Scientist: How does a small protein grip a surface of greasy side chains, an exposed strand edge and scattered charges? That is the problem at this site on CidR, a LysR family regulator from Eubacteriales.

The target sequence is: MNDKLDLGVVVEPFHNPKLELKTVFRSEAVLAVSKDHRFADRKEIDFAALKEEPMLAVSKDYMYYDQVILYCQKAGFTPNIVFHSSQWDILLEMAAENQGVTIIGKPLVEKMYSERLNCIHLKNPEFPWGLGVIYKKGRPLTVPMKCFLALCGEDL

The starting minibinder, 65 residues long, is: MSKIEKLMEELAKEFKEKGYAYIDFSGKTPEEVVKIFAKFVALFYPLDEKEKIEILEKKIKILKQ

The predicted pose of the binder on its target:
């Protein structure tokens, strides 16, 4: 870990008692599916409907992986994960080719794959997702750091 | 490719690979911070980068005073 770095950027939810957290934005995680998938025309689905779906997931080393597993367990199942990658664009490409479904931040799909993937709202439970900035508590803030943190309070 | 554009490519790659990234603001002016912020958010949120940068640059000018 490089202690000389000014700010870290993380996916929310994120918790660490030694760090300050400033939210950049909040959104939701959605189910991303191919336009050819059986769920493609759904606006929303229950989380439990994913029980039998072949799921594409981030690598187990990511905190986001643990969050995906937790939410599936809240809905009463363990997901059928058929592929892991550390590269989210690979997951999105495979989903676009109808090789499985993936749970990912809604803005990422809308930004990169809106023409090839449908975003489906998940409920029971809903899955919050966002972008946050972290830094050590009590750290003296430089002018650039203060500037960046002030921008985090602005509407997008 | 500008230094900021190269920085943004490296940050985006790191964030996509790890789910987090660190930003080093050493030697950055407030105007550079605005560009970094807007370009970084635009990786994850559909926004008009040019319009947002112009708005934020005006606000940063006030903070420099």
């Amino acid at each position: 870990m490089n202690d000389k770095l000014d700010l870290g950027v993380v996916v929310e939810p994120f918790h660490n008692p030694k760090l300050e957290l400033k939210t950049v934005f909040r959104s939701e995680a959605v189910l991303a599916v191919s336009k050819d998938h059986r769920f493609a025309d759904r606006k929303e689905i229950d989380f439990a409907a994913l029980k039998e779906e072949p799921m594409l997931a981030v690598s187990k080393d990511y905190m986001y992986y643990d969050q995906v597993i937790l939410y599936c367990q809240k809905a009463g199942f363990t997901p059928n994960i058929v592929f892991h990658s550390s590269q989210w664009d690979i997951l999105l490409e495979m989903a676009a080719e109808n090789q499985g479904v993936t749970i990912i931040g809604k803005p990422l799909v809308e930004k990169m794959y809106s023409e090839r993937l449908n975003c489906i709202h998940l409920k029971n439970p809903e899955f919050p997702w966002g972008l946050g900035v972290i830094y050590k508590k009590g750290r003296p803030l430089t002018v650039p750091m203060k500037c960046f943190l002030a921008l985090c309070g602005e509407d997008l | 490719m500008s230094k900021i554009e190269k920085l943004m490519e490296e940050l985006a790659k790191e964030f996509k690979e790890k789910g987090y990234a660190y930003i080093d603001f050493s030697g950055k002016t407030p105007e550079e911070v605005v560009k970094i912020f807007a370009k970084f958010v635009a990786l994850f949120y559909p926004l008009d980068e040019k319009e947002k940068i112009e708005i934020l640059e005006k606000k940063i000018k006030i903070l420099k005073q």

Colleague: The structures and binding effects here may be plausible, but all are computed and none measured. Each variant is compared with its parent, the best design so far.

Scientist: Binder Phe25 packs against target Asp6, Leu7, Pro144 and Phe148, with a backbone hydrogen bond to Asp6. Does F25L reduce affinity?

Colleague: No, predicted affinity rises, and this becomes the parent. Leucine gives up Asp6, keeps the other partners and adds target Met145. A smaller hydrophobe may settle more comfortably here.

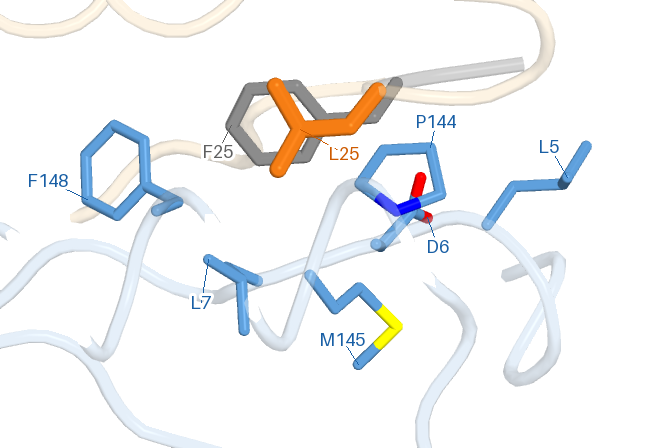
F25L beside target Leu7, Pro144, Met145 and Phe148, with the old side chain gray, the new one orange and the target's residues blue. These views use one predicted model apiece and draw its polar contacts as dashes; only those that persist from model to model count as bonds in the text.

Scientist: Binder Val33 rests on target Pro144, Cys147 and Phe148, and binder Pro46 on target Pro107 and Lys111. Would V33I with P46Q disrupt binding?

Colleague: Yes, severely, in the prediction. No reliable bound arrangement emerges, so contacts cannot tell us which swap is responsible.

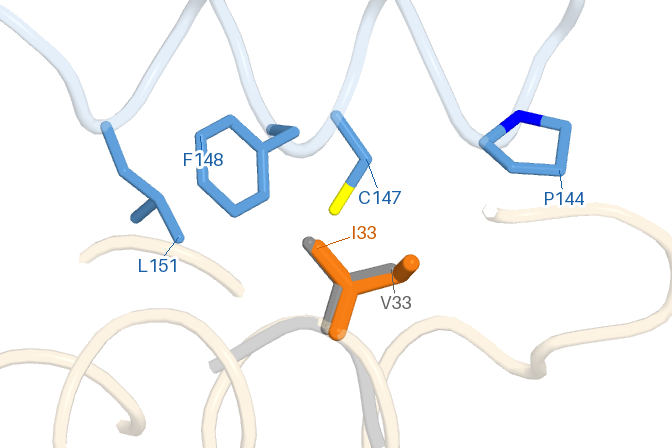
V33I with target Pro144, Cys147, Phe148 and Leu151.

Scientist: Binder Gly19 grazes target Val9 and Tyr62, while binder Tyr45 lies against target Phe25, Pro107 and Leu156. Does G19I with Y45W improve binding, or is it a liability?

Colleague: It's a predicted liability. Ile19 reaches target Val10, but Trp45 loses Pro107, the binder shifts, and its Phe15 leaves target Val9 and Val11. Added bulk at either position could be displacing it.

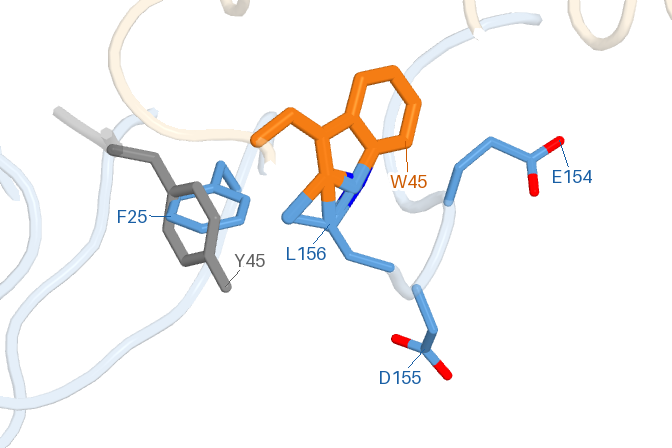
Y45W near target Phe25 and Leu156, with the old binder laid onto the new pose.

Scientist: Binder Lys18 brushes target Tyr62, and binder Phe37 nestles among target Val24, Phe148, Leu151 and Cys152. Do K18H and F37A weaken or strengthen binding?

Colleague: They weaken predicted binding greatly, leaving no trustworthy model of the complex. Removing the ring probably empties a hydrophobic pocket, though the two swaps aren't separated.

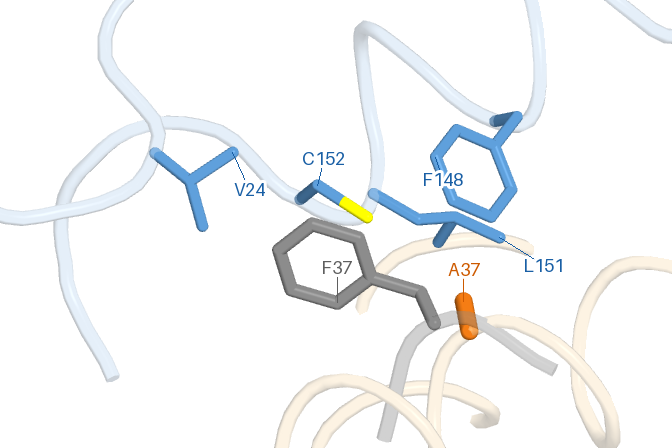
F37A with target Val24, Phe148, Leu151 and Cys152.

Scientist: Binder Lys28 just reaches target Pro144, which Val33 also covers along with Cys147 and Phe148. Does K28F with V33I reduce affinity?

Colleague: No, computed affinity goes up, and both swaps carry forward. Each residue keeps its partners, so the contacts don't explain the gain or assign credit. Isoleucine is evidently acceptable here, which casts suspicion on P46Q in the earlier pair.

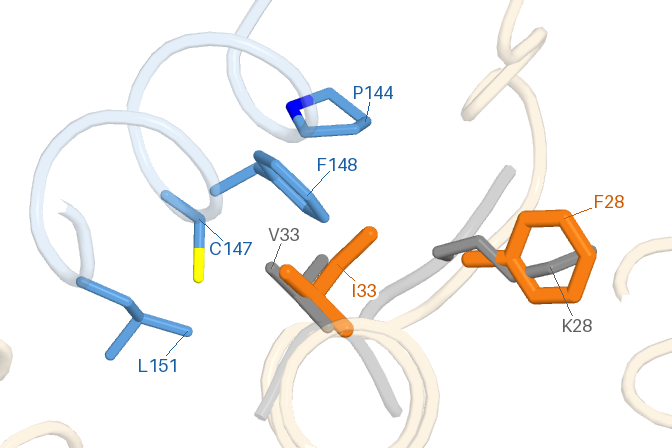
V33I and K28F with target Pro144, Cys147, Phe148 and Leu151.

Scientist: Binder Lys39 has no lasting contact with the target. Would K39L disrupt binding?

Colleague: Yes, modelled binding suffers. Leucine makes no steady contact either. Elsewhere, binder Ala42 loses its backbone hydrogen bond to target Lys111, while binder Glu51 gains a salt bridge there. The effect seems indirect, and its cause is unclear.

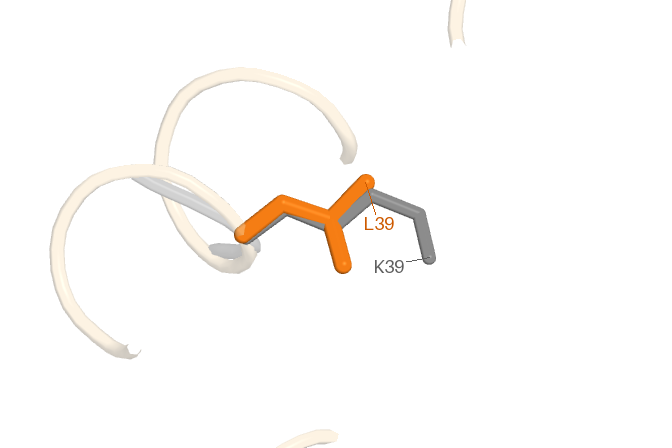
K39L, with no target residue close enough to draw.

Scientist: Take P46Q alone, replacing the proline that sits against target Pro107 and Lys111. Improvement or liability?

Colleague: A major liability, by prediction. Glutamine only skims target Glu110 and Lys111, and Pro107 is lost. Proline probably both stiffens this loop and supplies a compact nonpolar surface, which a flexible polar chain cannot do.

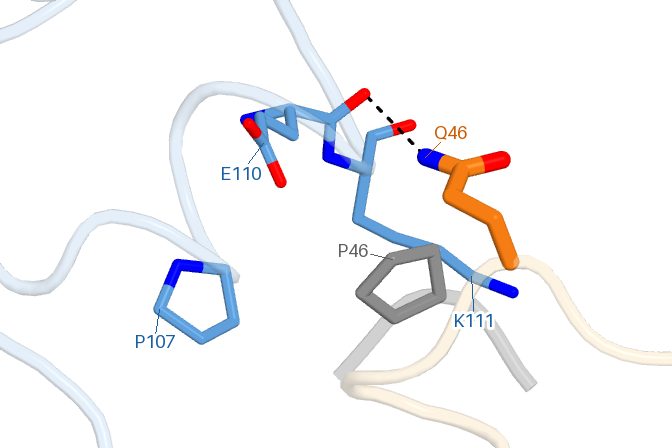
P46Q with target Pro107, Glu110 and Lys111.

Scientist: Binder Tyr22 lightly touches target Asp6, Leu7 and Gly8, and binder Leu43 grazes target Leu108 and Lys111. Do Y22P and L43H weaken or strengthen binding?

Colleague: They are expected to weaken it sharply. Pro22 packs against target Leu5, and His43 retains only a faint contact with Lys111. Proline may distort the binder strand that pairs with the target, but histidine could share the blame.

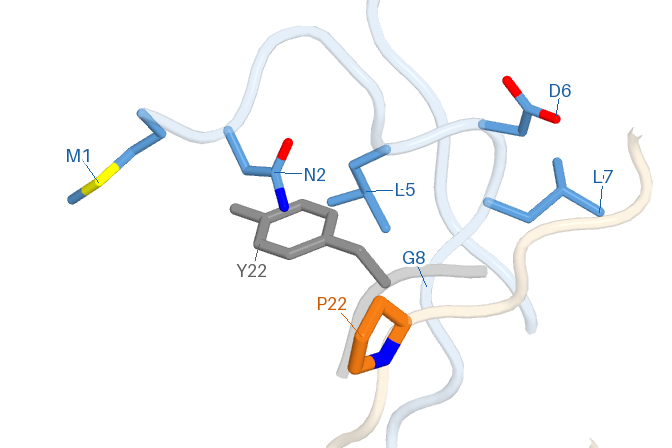
Y22P beside target Leu5, Asp6, Leu7 and Gly8.

Scientist: Binder Ala21 makes a backbone hydrogen bond with target Val9, next to Tyr22 and its light contacts. Does A21D with Y22I reduce affinity?

Colleague: Yes, predicted affinity falls a long way. The hydrogen bond survives and Ile22 packs against target Asp6, but binder Phe15 loses target Val11. Aspartate favors strands poorly, and its charge may be costly beside Val9, although neither swap is isolated.

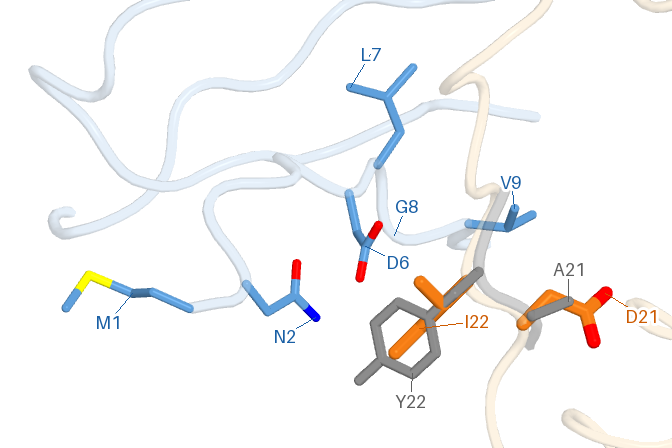
A21D and Y22I along target Asp6, Leu7, Gly8 and Val9.

Scientist: Binder Tyr20 skims target Val9 and Val10, as Leu43 does target Leu108 and Lys111. Would Y20A with L43M disrupt binding?

Colleague: No, computed binding looks essentially undisturbed, and the parent stays. Both replacements keep the same glancing contacts, suggesting that neither original side chain bears much load.

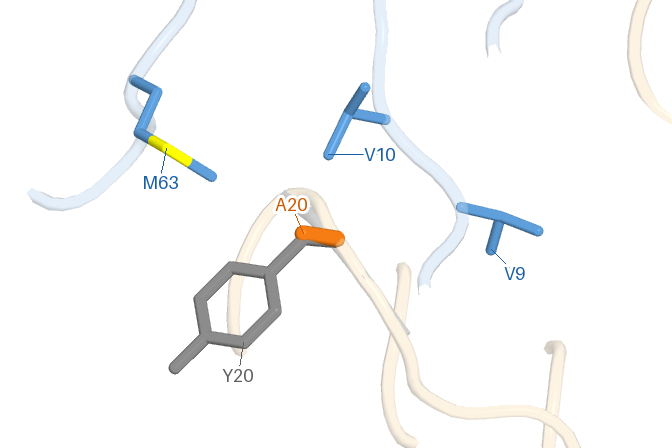
Y20A near target Val9, Val10 and Met63.

Scientist: Binder Lys52 hydrogen-bonds to the backbone of target Asp155, and binder Ile60 leans on target Leu151. Do K52F and I60F improve binding, or are they a liability?

Colleague: They improve predicted binding, giving a new parent. Phe52 trades the hydrogen bond for packing on target Leu156, while Phe60 only brushes target Cys147 and Leu151. Binder Pro30 also gains Cys147. Covering Leu156 may be worth more than an exposed hydrogen bond, but the credit belongs to the pair.

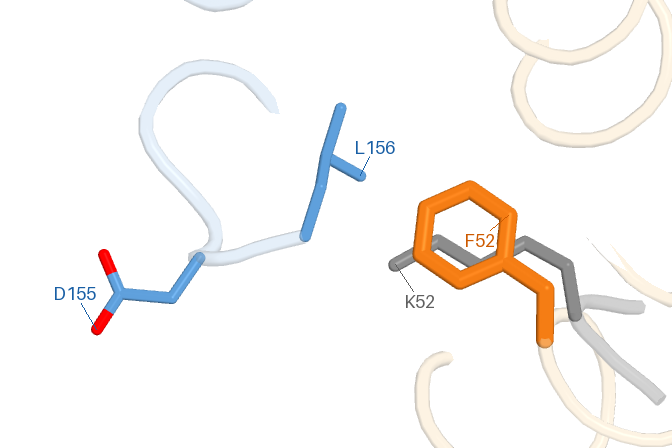
K52F with target Asp155 and Leu156.

Scientist: Back to Tyr45, against target Phe25, Pro107 and Leu156. Does Y45L weaken or strengthen binding?

Colleague: It weakens it in the model. Leucine keeps those partners, yet binder Phe40 loses target Val24, Val133 and Phe148. Tyrosine's particular shape may help seat the neighboring helix.

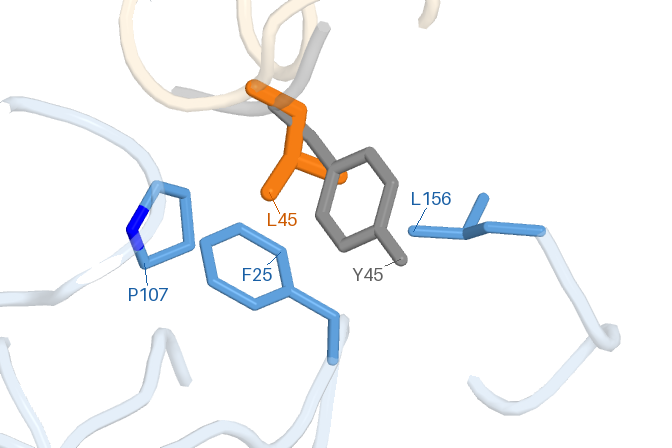
Y45L with target Phe25, Pro107 and Leu156.

Scientist: Binder Ile23 pairs its backbone with target Leu7 and packs against target Val9. Does I23T reduce affinity?

Colleague: Yes, drastically, according to the prediction, and the binder finds no dependable placement. Threonine also suits strands, so the likelier trouble is a smaller side chain bringing a hydroxyl into greasy surroundings.

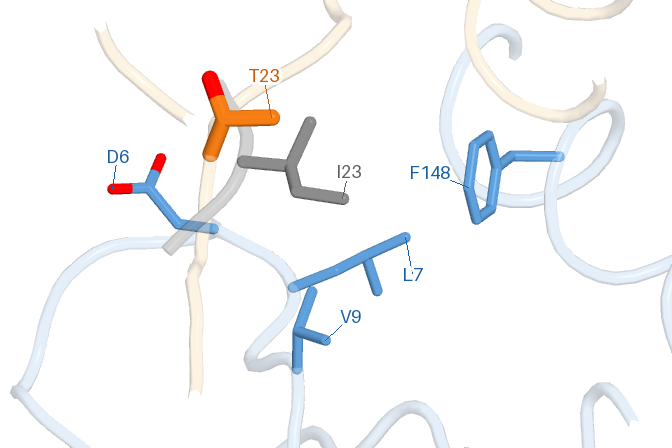
I23T with target Leu7, Val9 and Phe148, the variant laid onto the earlier design's pose.

Scientist: Would Y20E with P46Q disrupt binding? Tyr20 grazes target Val9 and Val10, and Pro46 meets target Pro107 and Lys111.

Colleague: Yes, modelled binding is badly disrupted. Glu20 packs on Val10 and Gln46 moves to target Leu108, while binder Lys16 loses its salt bridge with target Asp89. P46Q could account for this by itself, so the glutamate's effect is uncertain.

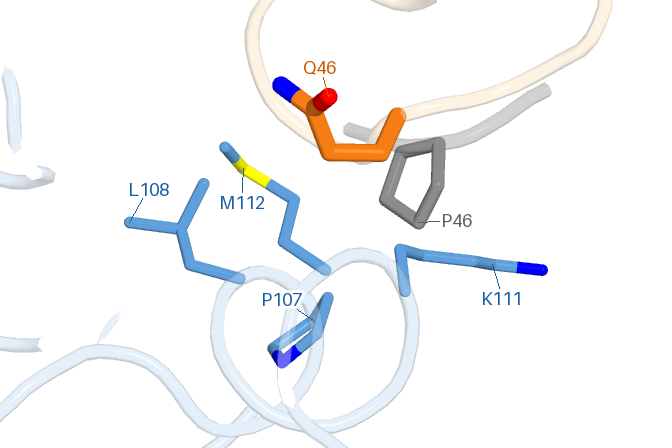
P46Q with target Pro107, Leu108 and Lys111, the old binder laid onto the new pose.

Scientist: Binder Ile55 makes no consistent target contact, unlike Tyr45 on target Phe25, Pro107 and Leu156. Is Y45L with I55L an improvement or a liability?

Colleague: A predicted liability. Leu55 stays clear of the target, Leu45 loses Leu156, and binder Phe40 again leaves target Val24 and Val133. The missing tyrosine is the likely cause.

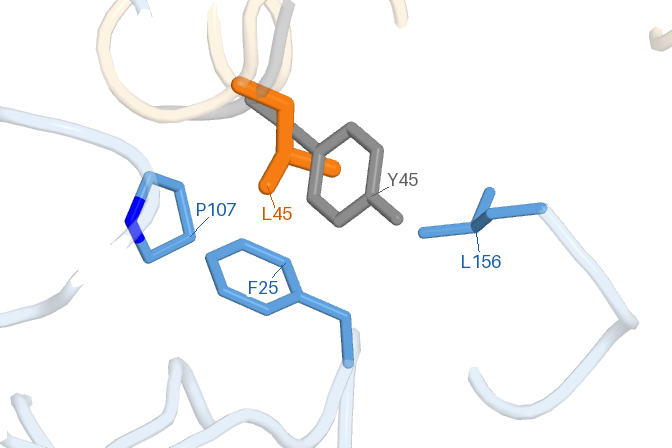
Y45L with target Phe25, Pro107 and Leu156.

Scientist: Binder Val34 brushes target Leu151, and Pro46 rests on target Pro107 and Lys111. Does V34A with P46Q weaken or strengthen binding?

Colleague: Computed binding is far weaker. Ala34 still brushes Leu151, but Gln46 scarcely reaches Lys111 and loses Pro107. That again points to the proline.

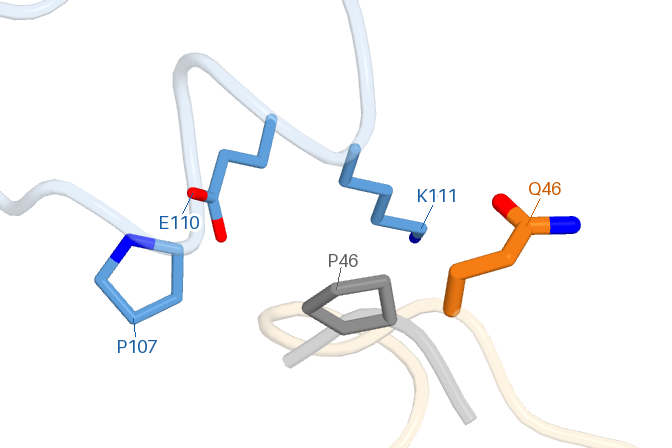
P46Q with target Pro107, Glu110 and Lys111.

Scientist: Which design comes out best?

Colleague: The one carrying F25L, K28F, V33I, K52F and I60F. It is predicted to bind far better than the start, with a confidently modelled interface.

Its sequence is: MSKIEKLMEELAKEFKEKGYAYIDLSGFTPEEIVKIFAKFVALFYPLDEKEFIEILEKKFKILKQ

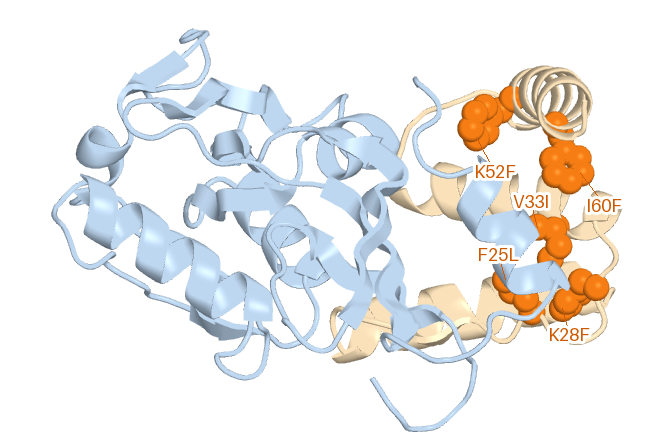
The whole final complex, target pale blue and binder pale orange, with side chains that differ from the start as orange spheres.

Scientist: So what does this target want from a binder?

Colleague: The predictions favor a paired strand beside a broad hydrophobic face. Binder Ala21 and Ile23 hydrogen-bond to the backbone of target Val9 and Leu7, and position 23 needs a nonpolar side chain. Binder Leu25 and Ile33 cover target Pro144 and Phe148, with leucine preferred to phenylalanine at 25. The binder's aromatic Phe15, Phe37, Phe40 and Phe44 cover nonpolar patches around target Val9, Phe148 and Leu131.

They also favor binder Tyr45 and Pro46 against target Pro107 and, as a pair, phenylalanines at 52 and 60. At the rim, binder Lys16 and Lys59 form salt bridges with target Asp89 and Glu154, while binder positions 20 and 43 tolerate alanine and methionine.

Avoid threonine at 23, glutamine at 46, and leucine at 45 or 39. On the less certain evidence of paired swaps, also avoid alanine at 37, tryptophan at 45, and aspartate or proline in the binder's strand.